Q: A tyrosine near the end of the target's chain meets both a strand and a helix of this minibinder. The target is a DUF2490 domain-containing protein from unclassified Flavobacteriaceae.

Target: MRKIILTILIIAKYSQGSAQTMPLISEFRTDFGIENLDFRFRPVFYFLSKERMRRELFVGYTIDKTTKIFSYSRYNDYENKFYTGFRFDKKIYFTEKLTLNNQFRYLNSPSDKTDKDIGIYIPDLLYKFNNISIGLRGFIINKVDRPSEISITKPFIGPAMIVNEEKFMTMFTFLPDVNENSRDVLLMALMIYKL

Starting binder: MDEEATLEMEMIFSFGDDDGPGIEVFFFFDPDPDSPEFQEFQQFMEKILQEMKEDGEDPLSPKNLKRLAEIIQAGFDLFKDYAKKVDKKL

Predicted complex (target, then binder):
């Protein structure tokens, strides 16, 4: 409880100067001592591109060992828009070492019917070698402009690696857009520390 | 029990001609906007990214991938120190 409260206060303190401050760490997870609850707060801060900040909140429930469902909320302060939707997580174990981790997200702005519907699918197919896992990640983004119903799909797919240490998990992904003639690429580097 | 509190830092670099702003970096918690270590990392990252833009080279060339790896390593080192300090206080 105190860790999440302190985290929120620190984020609030440093969010006021978003244009010129360093980006905030993007996710804090806690269960608040409630069984099966999964609370995640993500202050997302855009560095170098604009004075942009995004706040994300996931409030989830663990259905079983492989399945979680979340209510999903996002606020973009640079658009002054609120979005809501769902996240669904499903793990599939093919063997003790080969897994497929699926994450699906959907969101829209219920107050702006002209805004886009956004779907995101993130499959991770991973093979475990002791404390290292390697495989493939998808980051497949679909945006549908609601008035015109024009759909844009960007399927980023590529190699992924996870290194697990005692208190740290590190993940690297290199994800080119596999659409023909696209040069778009996402390079992601993630580190998680368990408090 | 299984859902303990965590801290995380994620850096996402987005390249291409489409609608992206170029490079997006995400953090959870900063240690102190006035700290010398944080300001040094920010200046280092900004300088490297600006050099990449001025060179006009392929952002995914071996030279630029090495630059990105240096930024990632510096960010991870900063995050490790921050995370350990937060853990001690809590």
């Amino acid at each position: 409880m105190r860790k999440i409260i302190l985290t929120i206060l620190i984020i609030a303190k440093y969010s006021q100067g978003s244009a010129q401050t360093m980006p905030l760490i993007s996710e804090f997870r806690t269960d608040f001592g409630i069984e099966n609850l999964d609370f995640r707060f993500r202050p997302v801060f855009y560095f170098l591109s604009k004075e942009r900040m995004r706040r994300e909140l996931f409030v989830g429930y663990t259905i079983d060992k492989t399945t979680k469902i979340f209510s999903y909320s996002r606020y973009n302060d640079y658009e002054n828009k609120f979005y809501t939707g769902f996240r669904f997580d499903k793990k599939i174990y093919f063997t003790e070492k080969l897994t497929l981790n699926n994450q699906f997200r959907y969101l829209n702005s219920p107050s702006d019917k002209t805004d886009k519907d956004i779907g995101i699918y993130i499959p991770d197919l991973l093979y475990k070698f002791n404390n290292i896992s390697i495989g493939l990640r998808g980051f497949i983004i679909n945006k549908v402009d609601r008035p015109s119903e024009i759909s844009i799909t960007k399927p980023f797919i590529g190699p992924a690696m996870i290194v697990n240490e005692e208190k740290f998990m590190t993940m690297f992904t290199f994800l080119p857009d596999v659409n023909e003639n696209s040069r778009d690429v996402l390079l992601m580097a993630l580190m998680i520390y368990k408090l | 029990m299984d859902e303990e509190a965590t801290l995380e830092m994620e850096m996402i670099f987005s390249f291409g001609d489409d609608d992206g702003p170029g490079i997006e970096v995400f953090f959870f918690f900063d240690p102190d906007p006035d700290s010398p270590e944080f300001q040094e990392f920010q200046q280092f990252m900004e300088k490297i990214l600006q050099e990449m833009k001025e060179d006009g080279e392929d952002p995914l060339s071996p030279k630029n991938l090495k630059r990105l790896a240096e930024i990632i390593q510096a960010g991870f080192d900063l995050f490790k120190d921050y995370a350990k300090k937060v853990d001690k206080k809590l």

How do they fit together?

A: That is target Tyr193. The binder's first strand pairs with the target strand from Val185 to Tyr193, its second helix covers neighbouring side chains, and its second strand lies near target Val44. All structures and outcomes here come from computational prediction, with nothing measured in a lab.

Q: The starting sequence is our working design. What comes of F29N/Q42F? Binder loop residue Phe29 grazes target Pro23, Leu24 and Ile25, while Gln42 in the first helix has no steady partner.

A: Predicted binding is unchanged. Asn29 hydrogen-bonds to the backbone of target Met22 and touches Leu24, and binder Phe42 also reaches Met22. These contacts bring no net gain, so the working design stays.

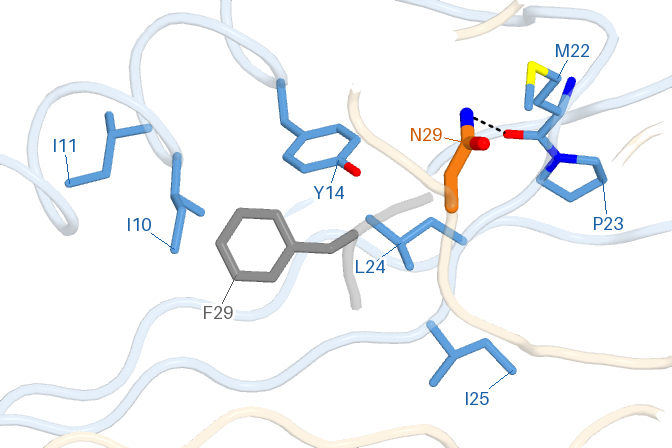
F29N near target Met22 and Leu24, with the old side chain gray, the new one orange and target residues blue. The close-ups each come from a single predicted structure, whose polar contacts are dashed; some don't hold up in repeat predictions, and the text doesn't count them.

Q: And E10G/F28W? The binder's first-strand Glu10 rests on target Leu190, and its loop residue Phe28 on target Ser26.

A: The design scores level with the working design and is not kept. Gly10 hardly reaches the target, while Trp28 spreads over target Ser26, Val44 and Leu190. The larger ring may make up for the missing side chain.

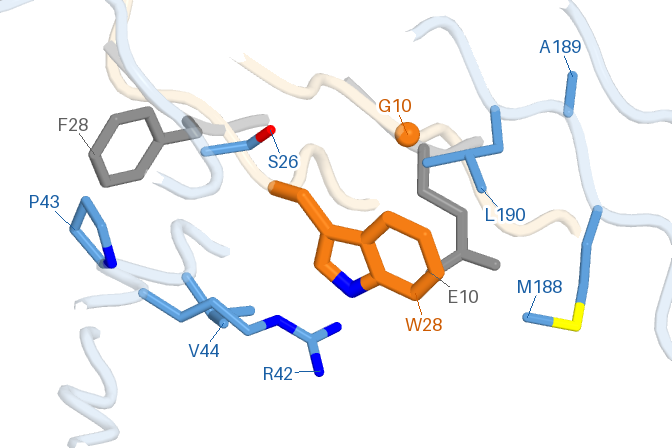
F28W and E10G near target Ser26, Val44 and Leu190, with the old binder laid onto the new pose.

Q: In S14R/F76L, first-strand Ser14 skims target Val185 and Leu186, while second-helix Phe76 covers target Thr170, Phe172 and Ala189 through Met191. What happens?

A: The binder shifts, but predicted binding holds steady. Arg14 forms a salt bridge with target Asp184, though close to the like-charged Lys154. Leu76 keeps only target Phe172 and Met191. Gains and losses may cancel.

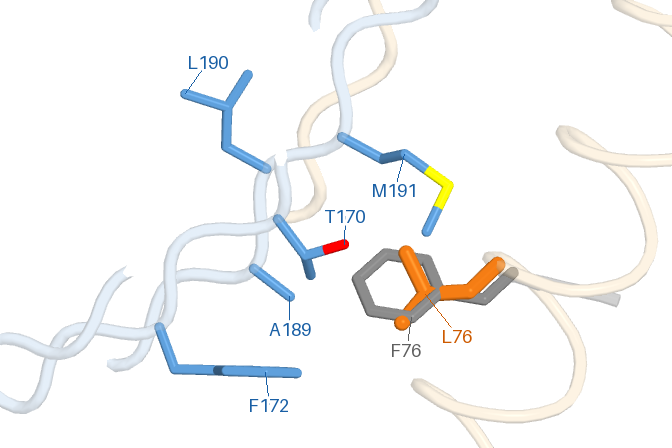
F76L beside target Thr170, Phe172 and Met191.

Q: What about L7Y/F29Q? First-strand Leu7 pairs its backbone with target Tyr193 and leans on Leu195, and binder Phe29 has only its light contacts.

A: This scores below the working design. Tyr7 keeps the pairing and adds packing on target Tyr193, but Gln29 has no steady contact. The pose moves, and binder Asp87 leaves target Leu195. The bulkier tyrosine may crowd that corner, though either mutation could be responsible.

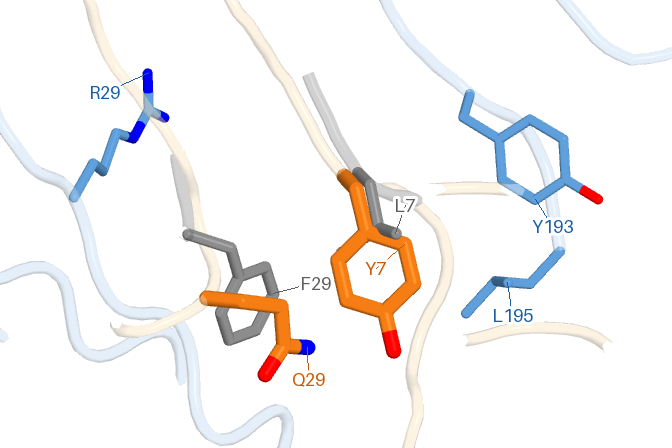
L7Y and F29Q with target Arg29, Tyr193 and Leu195, the old binder laid onto the new pose.

Q: F76L/L90I changes the broadly packed Phe76 and the binder's terminal Leu90, which touches target Leu6 and Leu195. How does it fare?

A: There is no change in predicted binding. Leu76 again holds target Phe172 and Met191, and Ile90 trades target Leu195 for Arg2. With two different partner mutations, leucine seems an adequate nonpolar filler at position 76.

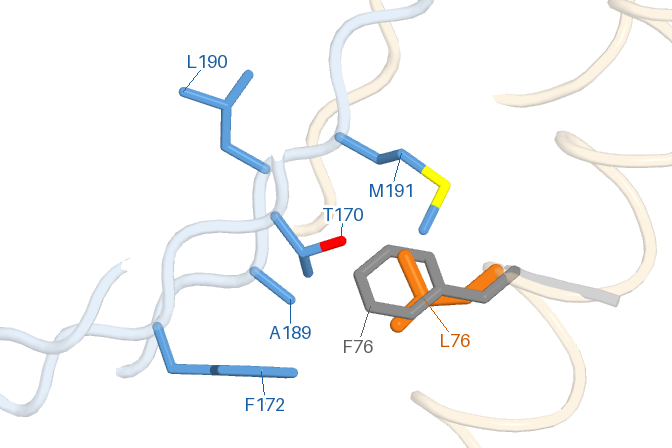
F76L against target Phe172, Ala189 and Met191.

Q: And E3R/T6V? Binder loop residue Glu3 forms salt bridges with target Arg29 and Lys68 but sits near Asp38. First-strand Thr6 lies on target Ile192 and Lys194.

A: The two designs score alike. Arg3 gives up the salt bridges and touches target Asp31, suggesting that those charge pairs contribute little. Val6, shaped much like threonine, keeps the same partners.

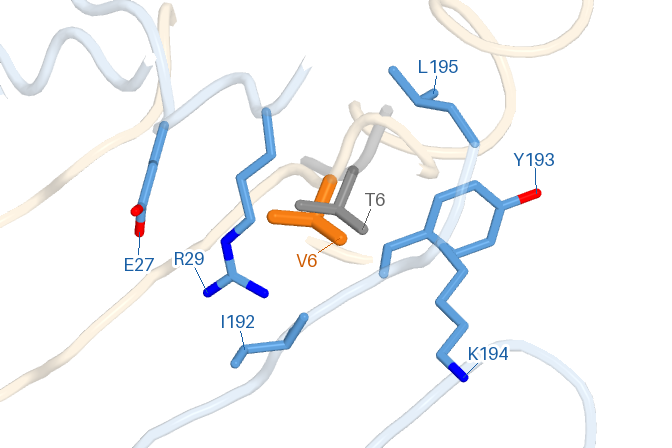
T6V beside target Ile192 and Lys194.

Q: What does G16K/F79Y do? Binder loop residue Gly16 brushes target Arg183 and Asp184, and second-helix Phe79 sits on target Met191 and Tyr193.

A: Predicted binding is reduced, and the pose shifts. Lys16 only grazes target Asp184, while Tyr79 retains Met191 but loses Tyr193. The added hydroxyl may suit this nonpolar patch poorly, or the loop may need glycine's flexibility.

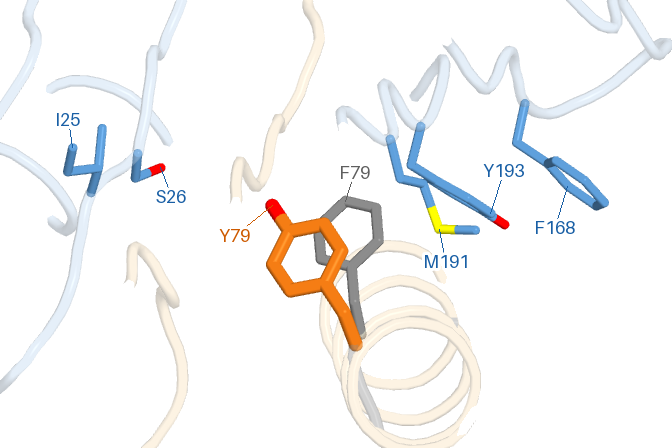
F79Y near target Met191 and Tyr193.

Q: In I12K/A83M, first-strand Ile12 lies against target Met188, and second-helix Ala83 against target Tyr193. What is the result?

A: It scores far below the working design. Lys12 touches target Leu186 and Met188, and Met83 still meets Tyr193, but binder Asp87 loses target Leu195. A charge among nonpolar side chains could be costly, as could a long residue in alanine's small space.

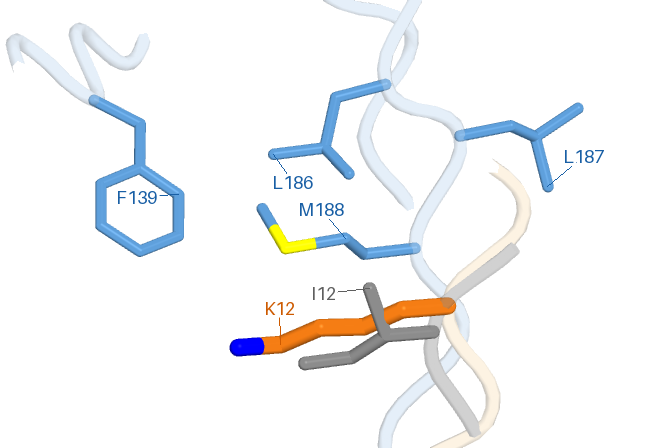
I12K beside target Leu186 and Met188.

Q: How about E8P/E24R? First-strand Glu8 touches target Leu190, Ile192 and the like-charged Glu27. Second-strand Glu24 has a salt bridge to target Arg52.

A: Predicted binding stays where it was. Pro8 makes only faint contact, and Arg24 settles on target Tyr46. Relief from the repulsion with target Glu27 may offset what is lost.

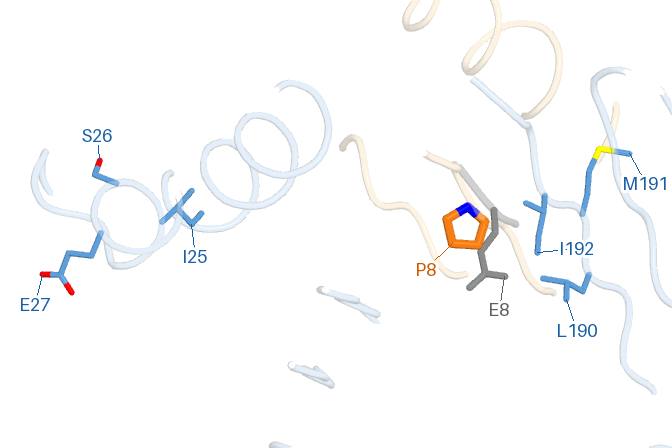
E8P near target Glu27, Leu190 and Ile192.

Q: M11I/F13L alters the first strand, where Met11 pairs with the backbone of target Ala189, and Phe13 both pairs with and packs against target Leu187. Does it matter?

A: Yes, predicted binding is reduced. Both new residues keep those contacts, yet the binder shifts, losing touch with target Tyr46 and Leu6. The contacts don't single out a cause, but the original side chains may help seat the strand.

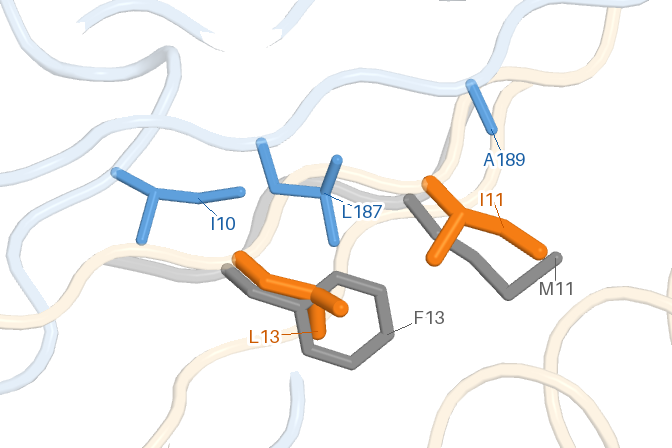
F13L and M11I opposite target Leu187 and Ala189.

Q: What about E10I/D87V? Binder Glu10 rests on target Leu190. Second-helix Asp87 forms a salt bridge with target Lys167, hydrogen-bonds to Tyr193 and touches Leu195.

A: Predicted binding is greatly reduced, with a shifted pose. Ile10 stays on target Leu190, while Val87 merely packs on Tyr193. Since glycine was tolerated at position 10, the lost polar bonds at 87 are the likelier cause, though that mutation is not seen alone.

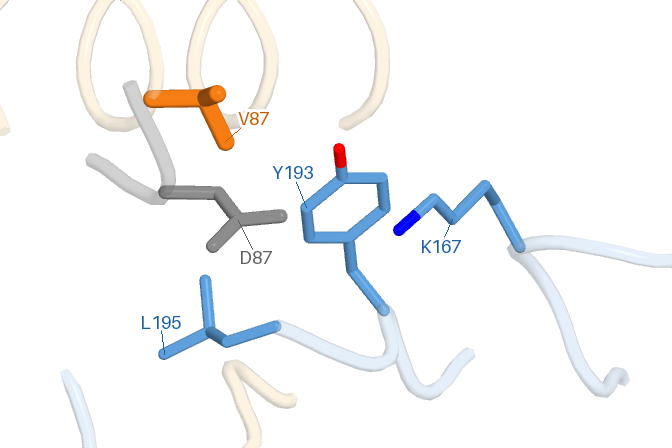
D87V with target Lys167, Tyr193 and Leu195.

Q: And L7I/F26N? Binder Leu7 meets target Tyr193 and Leu195, and second-strand Phe26 covers target Val44 and Tyr46.

A: It scores on a par with the working design, which is still the starting sequence. Ile7 keeps its backbone pairing and packs on both target residues. Asn26 retains only target Val44, so a ring there appears dispensable.

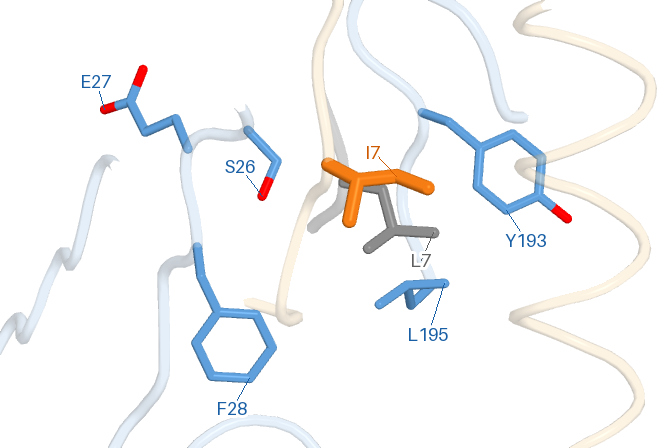
L7I beside target Tyr193 and Leu195.

Q: F15I/F26E changes that same Phe26, on target Val44 and Tyr46, along with first-strand Phe15, whose backbone pairs with target Val185. What follows?

A: Predicted binding is improved, and this becomes the working design. Ile15 preserves the pairing, while Glu26 keeps target Val44 and gains a salt bridge to Arg54. Neutral asparagine brought no gain here, so the charge plausibly helps, although isoleucine, which favors strands, may also contribute.

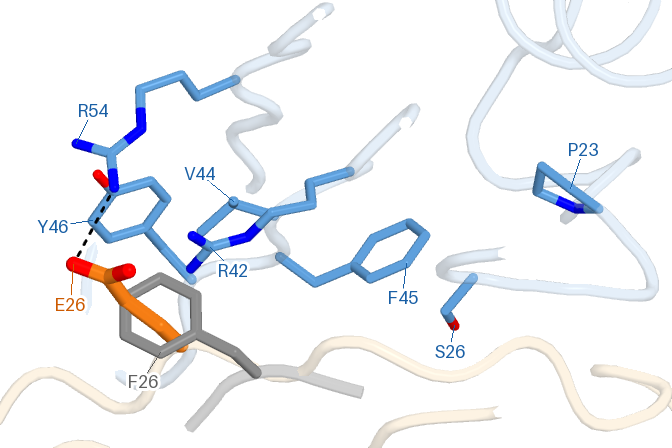
F26E among target Val44, Tyr46 and Arg54.

Q: On that background, what does F79E/A83D do? In the binder's second helix, Phe79 covers target Met191 and Tyr193, and Ala83 also touches Tyr193.

A: Predicted binding is sharply reduced, and the binder has no reliable placement, so new contacts cannot be read. Burying carboxylates against methionine and an aromatic ring would probably cost them their water with little in return.

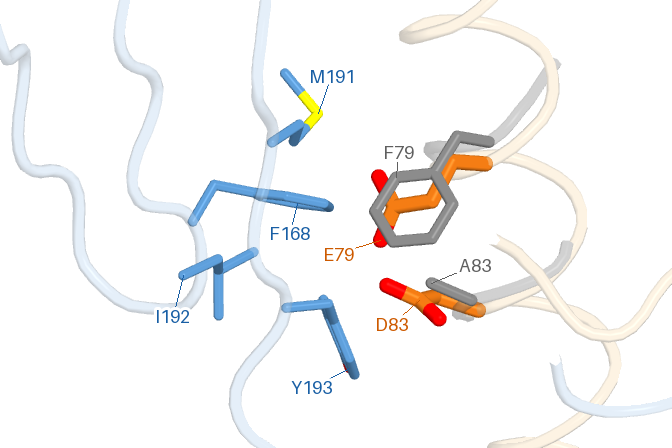
F79E and A83D near target Met191 and Tyr193, with the variant laid onto the earlier design's pose.

Q: And D30N/Y82Q? Binder loop residue Asp30 now hydrogen-bonds to target Tyr14 and Ser26 and touches Ile25. Second-helix Tyr82 has no steady target contact.

A: This scores far below the working design, and the model cannot settle on a complex. The contacts explain little, since other designs lose touch with target Tyr14 harmlessly. Either original residue might support the binder's own fold.

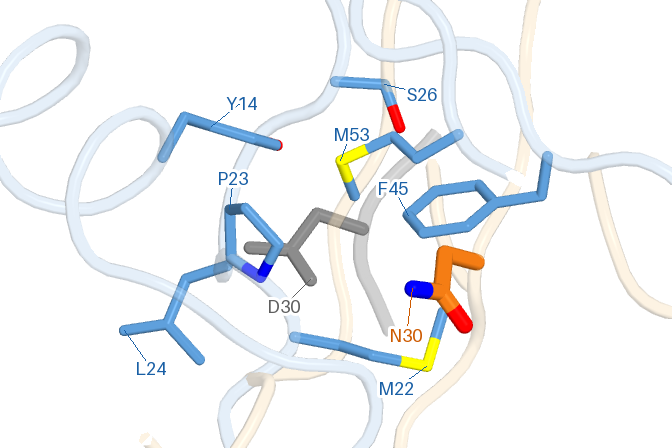
D30N near target Tyr14 and Ser26, with the variant laid onto the earlier design's pose.

Q: What of T6S/M9F? In the first strand, Thr6 lies on target Ile192 and Lys194, and Met9 pairs with the backbone of target Met191.

A: Predicted binding is unchanged, so neither is carried forward. Ser6 exchanges its packing for a backbone hydrogen bond with target Arg29, and Phe9 keeps its pairing. Backbone bonds may matter more than side chains at these positions.

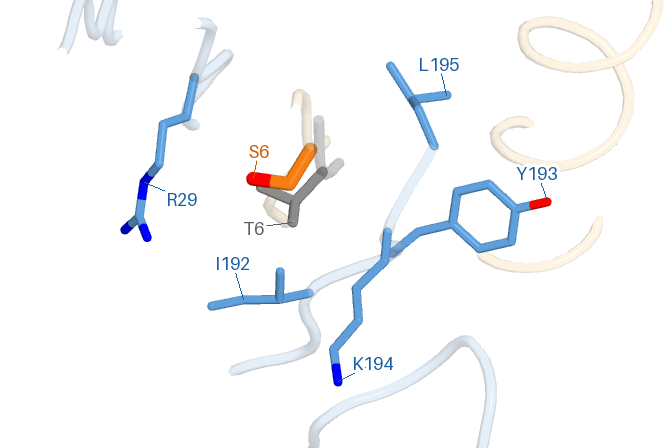
T6S near target Arg29, Ile192 and Lys194.

Q: In A5V/F13Q, binder loop residue Ala5 has backbone and packing contacts with target Leu195, as Phe13 does with target Leu187. How does it score?

A: Far below the working design. Both sets of contacts persist, but the pose moves and binder Asp18 loses a salt bridge to target Lys154. Both replacements of Phe13 accompany a drop, which suggests its large nonpolar ring matters, although each comes with another mutation.

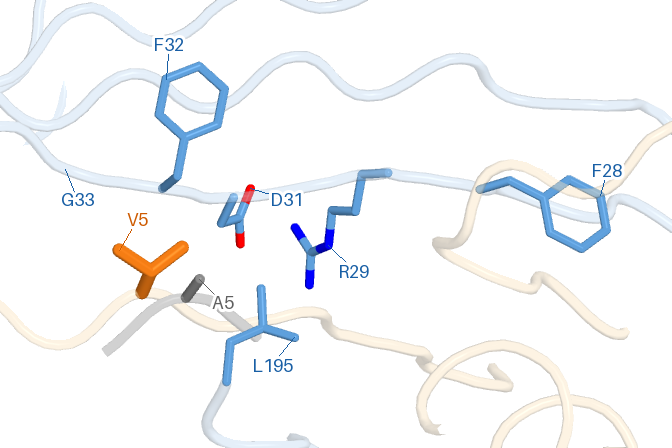
A5V beside target Phe28 and Leu195.

Q: What about F28N/Q42F? Binder Phe28 now hydrogen-bonds through the backbone to target Ser26 and packs on Ser26, Arg42 and Val44. Binder Gln42 touches target Phe47.

A: It scores above the working design and replaces it. Asn28 pairs backbone to backbone with target Ser26, and Phe42 lies against target Phe47. Binder Glu8 gains a salt bridge to target Arg42, and binder Ile23 reaches target Phe47. Removing one ring may free the arginine, while the new ring offers aromatic packing. Q42F brought no gain earlier alongside F29N, so credit stays with the pair in this background.

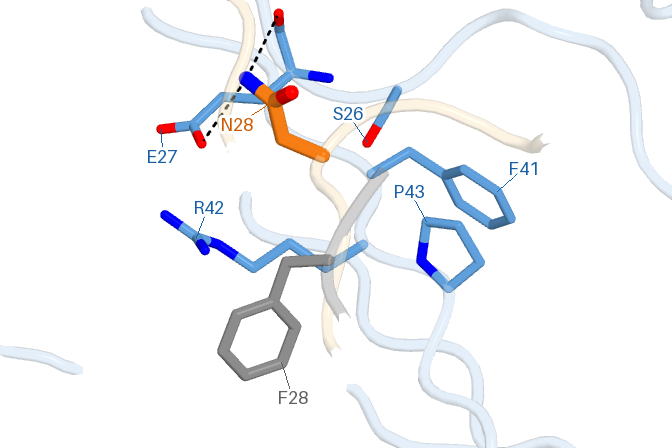
F28N near target Ser26 and Arg42, with the old binder laid onto the new pose.

Q: Which design is best overall?

A: The one carrying F15I/F26E/F28N/Q42F. It scores above the start, and its interface is predicted with confidence.

Final binder: MDEEATLEMEMIFSIGDDDGPGIEVEFNFDPDPDSPEFQEFFQFMEKILQEMKEDGEDPLSPKNLKRLAEIIQAGFDLFKDYAKKVDKKL

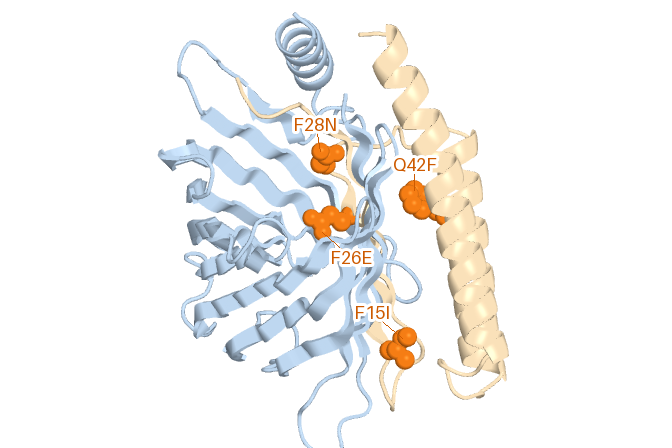
The final complex, with the target pale blue, the binder pale orange and side chains that differ from the start as orange spheres.

Q: So what does this target want from a binder?

A: The predictions favor backbone pairing along two target strands. Binder positions 5 to 15 pair at alternate residues from target Leu195 back to Val185, and positions 23, 25 and 27 pair with target Phe47, Phe45 and Pro43.

On the first strand they favor nonpolar Met11, Ile12 and Phe13, with leucine or isoleucine at 7. The second helix is best served by phenylalanine or leucine at 76, Phe79 and a small Ala83 over target Phe172, Met191 and Tyr193, with Asp87 bonding to target Lys167 and Tyr193.

Across the other face, acidic side chains suit the target's arginines: in the final model, binder Glu8 and Glu26 meet target Arg42, and binder Glu24 meets target Arg54. Binder Asn28 on target Ser26 and binder Phe42 on target Phe47 are favored together.

Because the mutations come in pairs, the warnings are inferences. Avoid charge at binder positions 12, 79 and 83, extra bulk at 83, shrinking Phe13, removing Asp87's polar bonds, and changing Asp30 and Tyr82 together.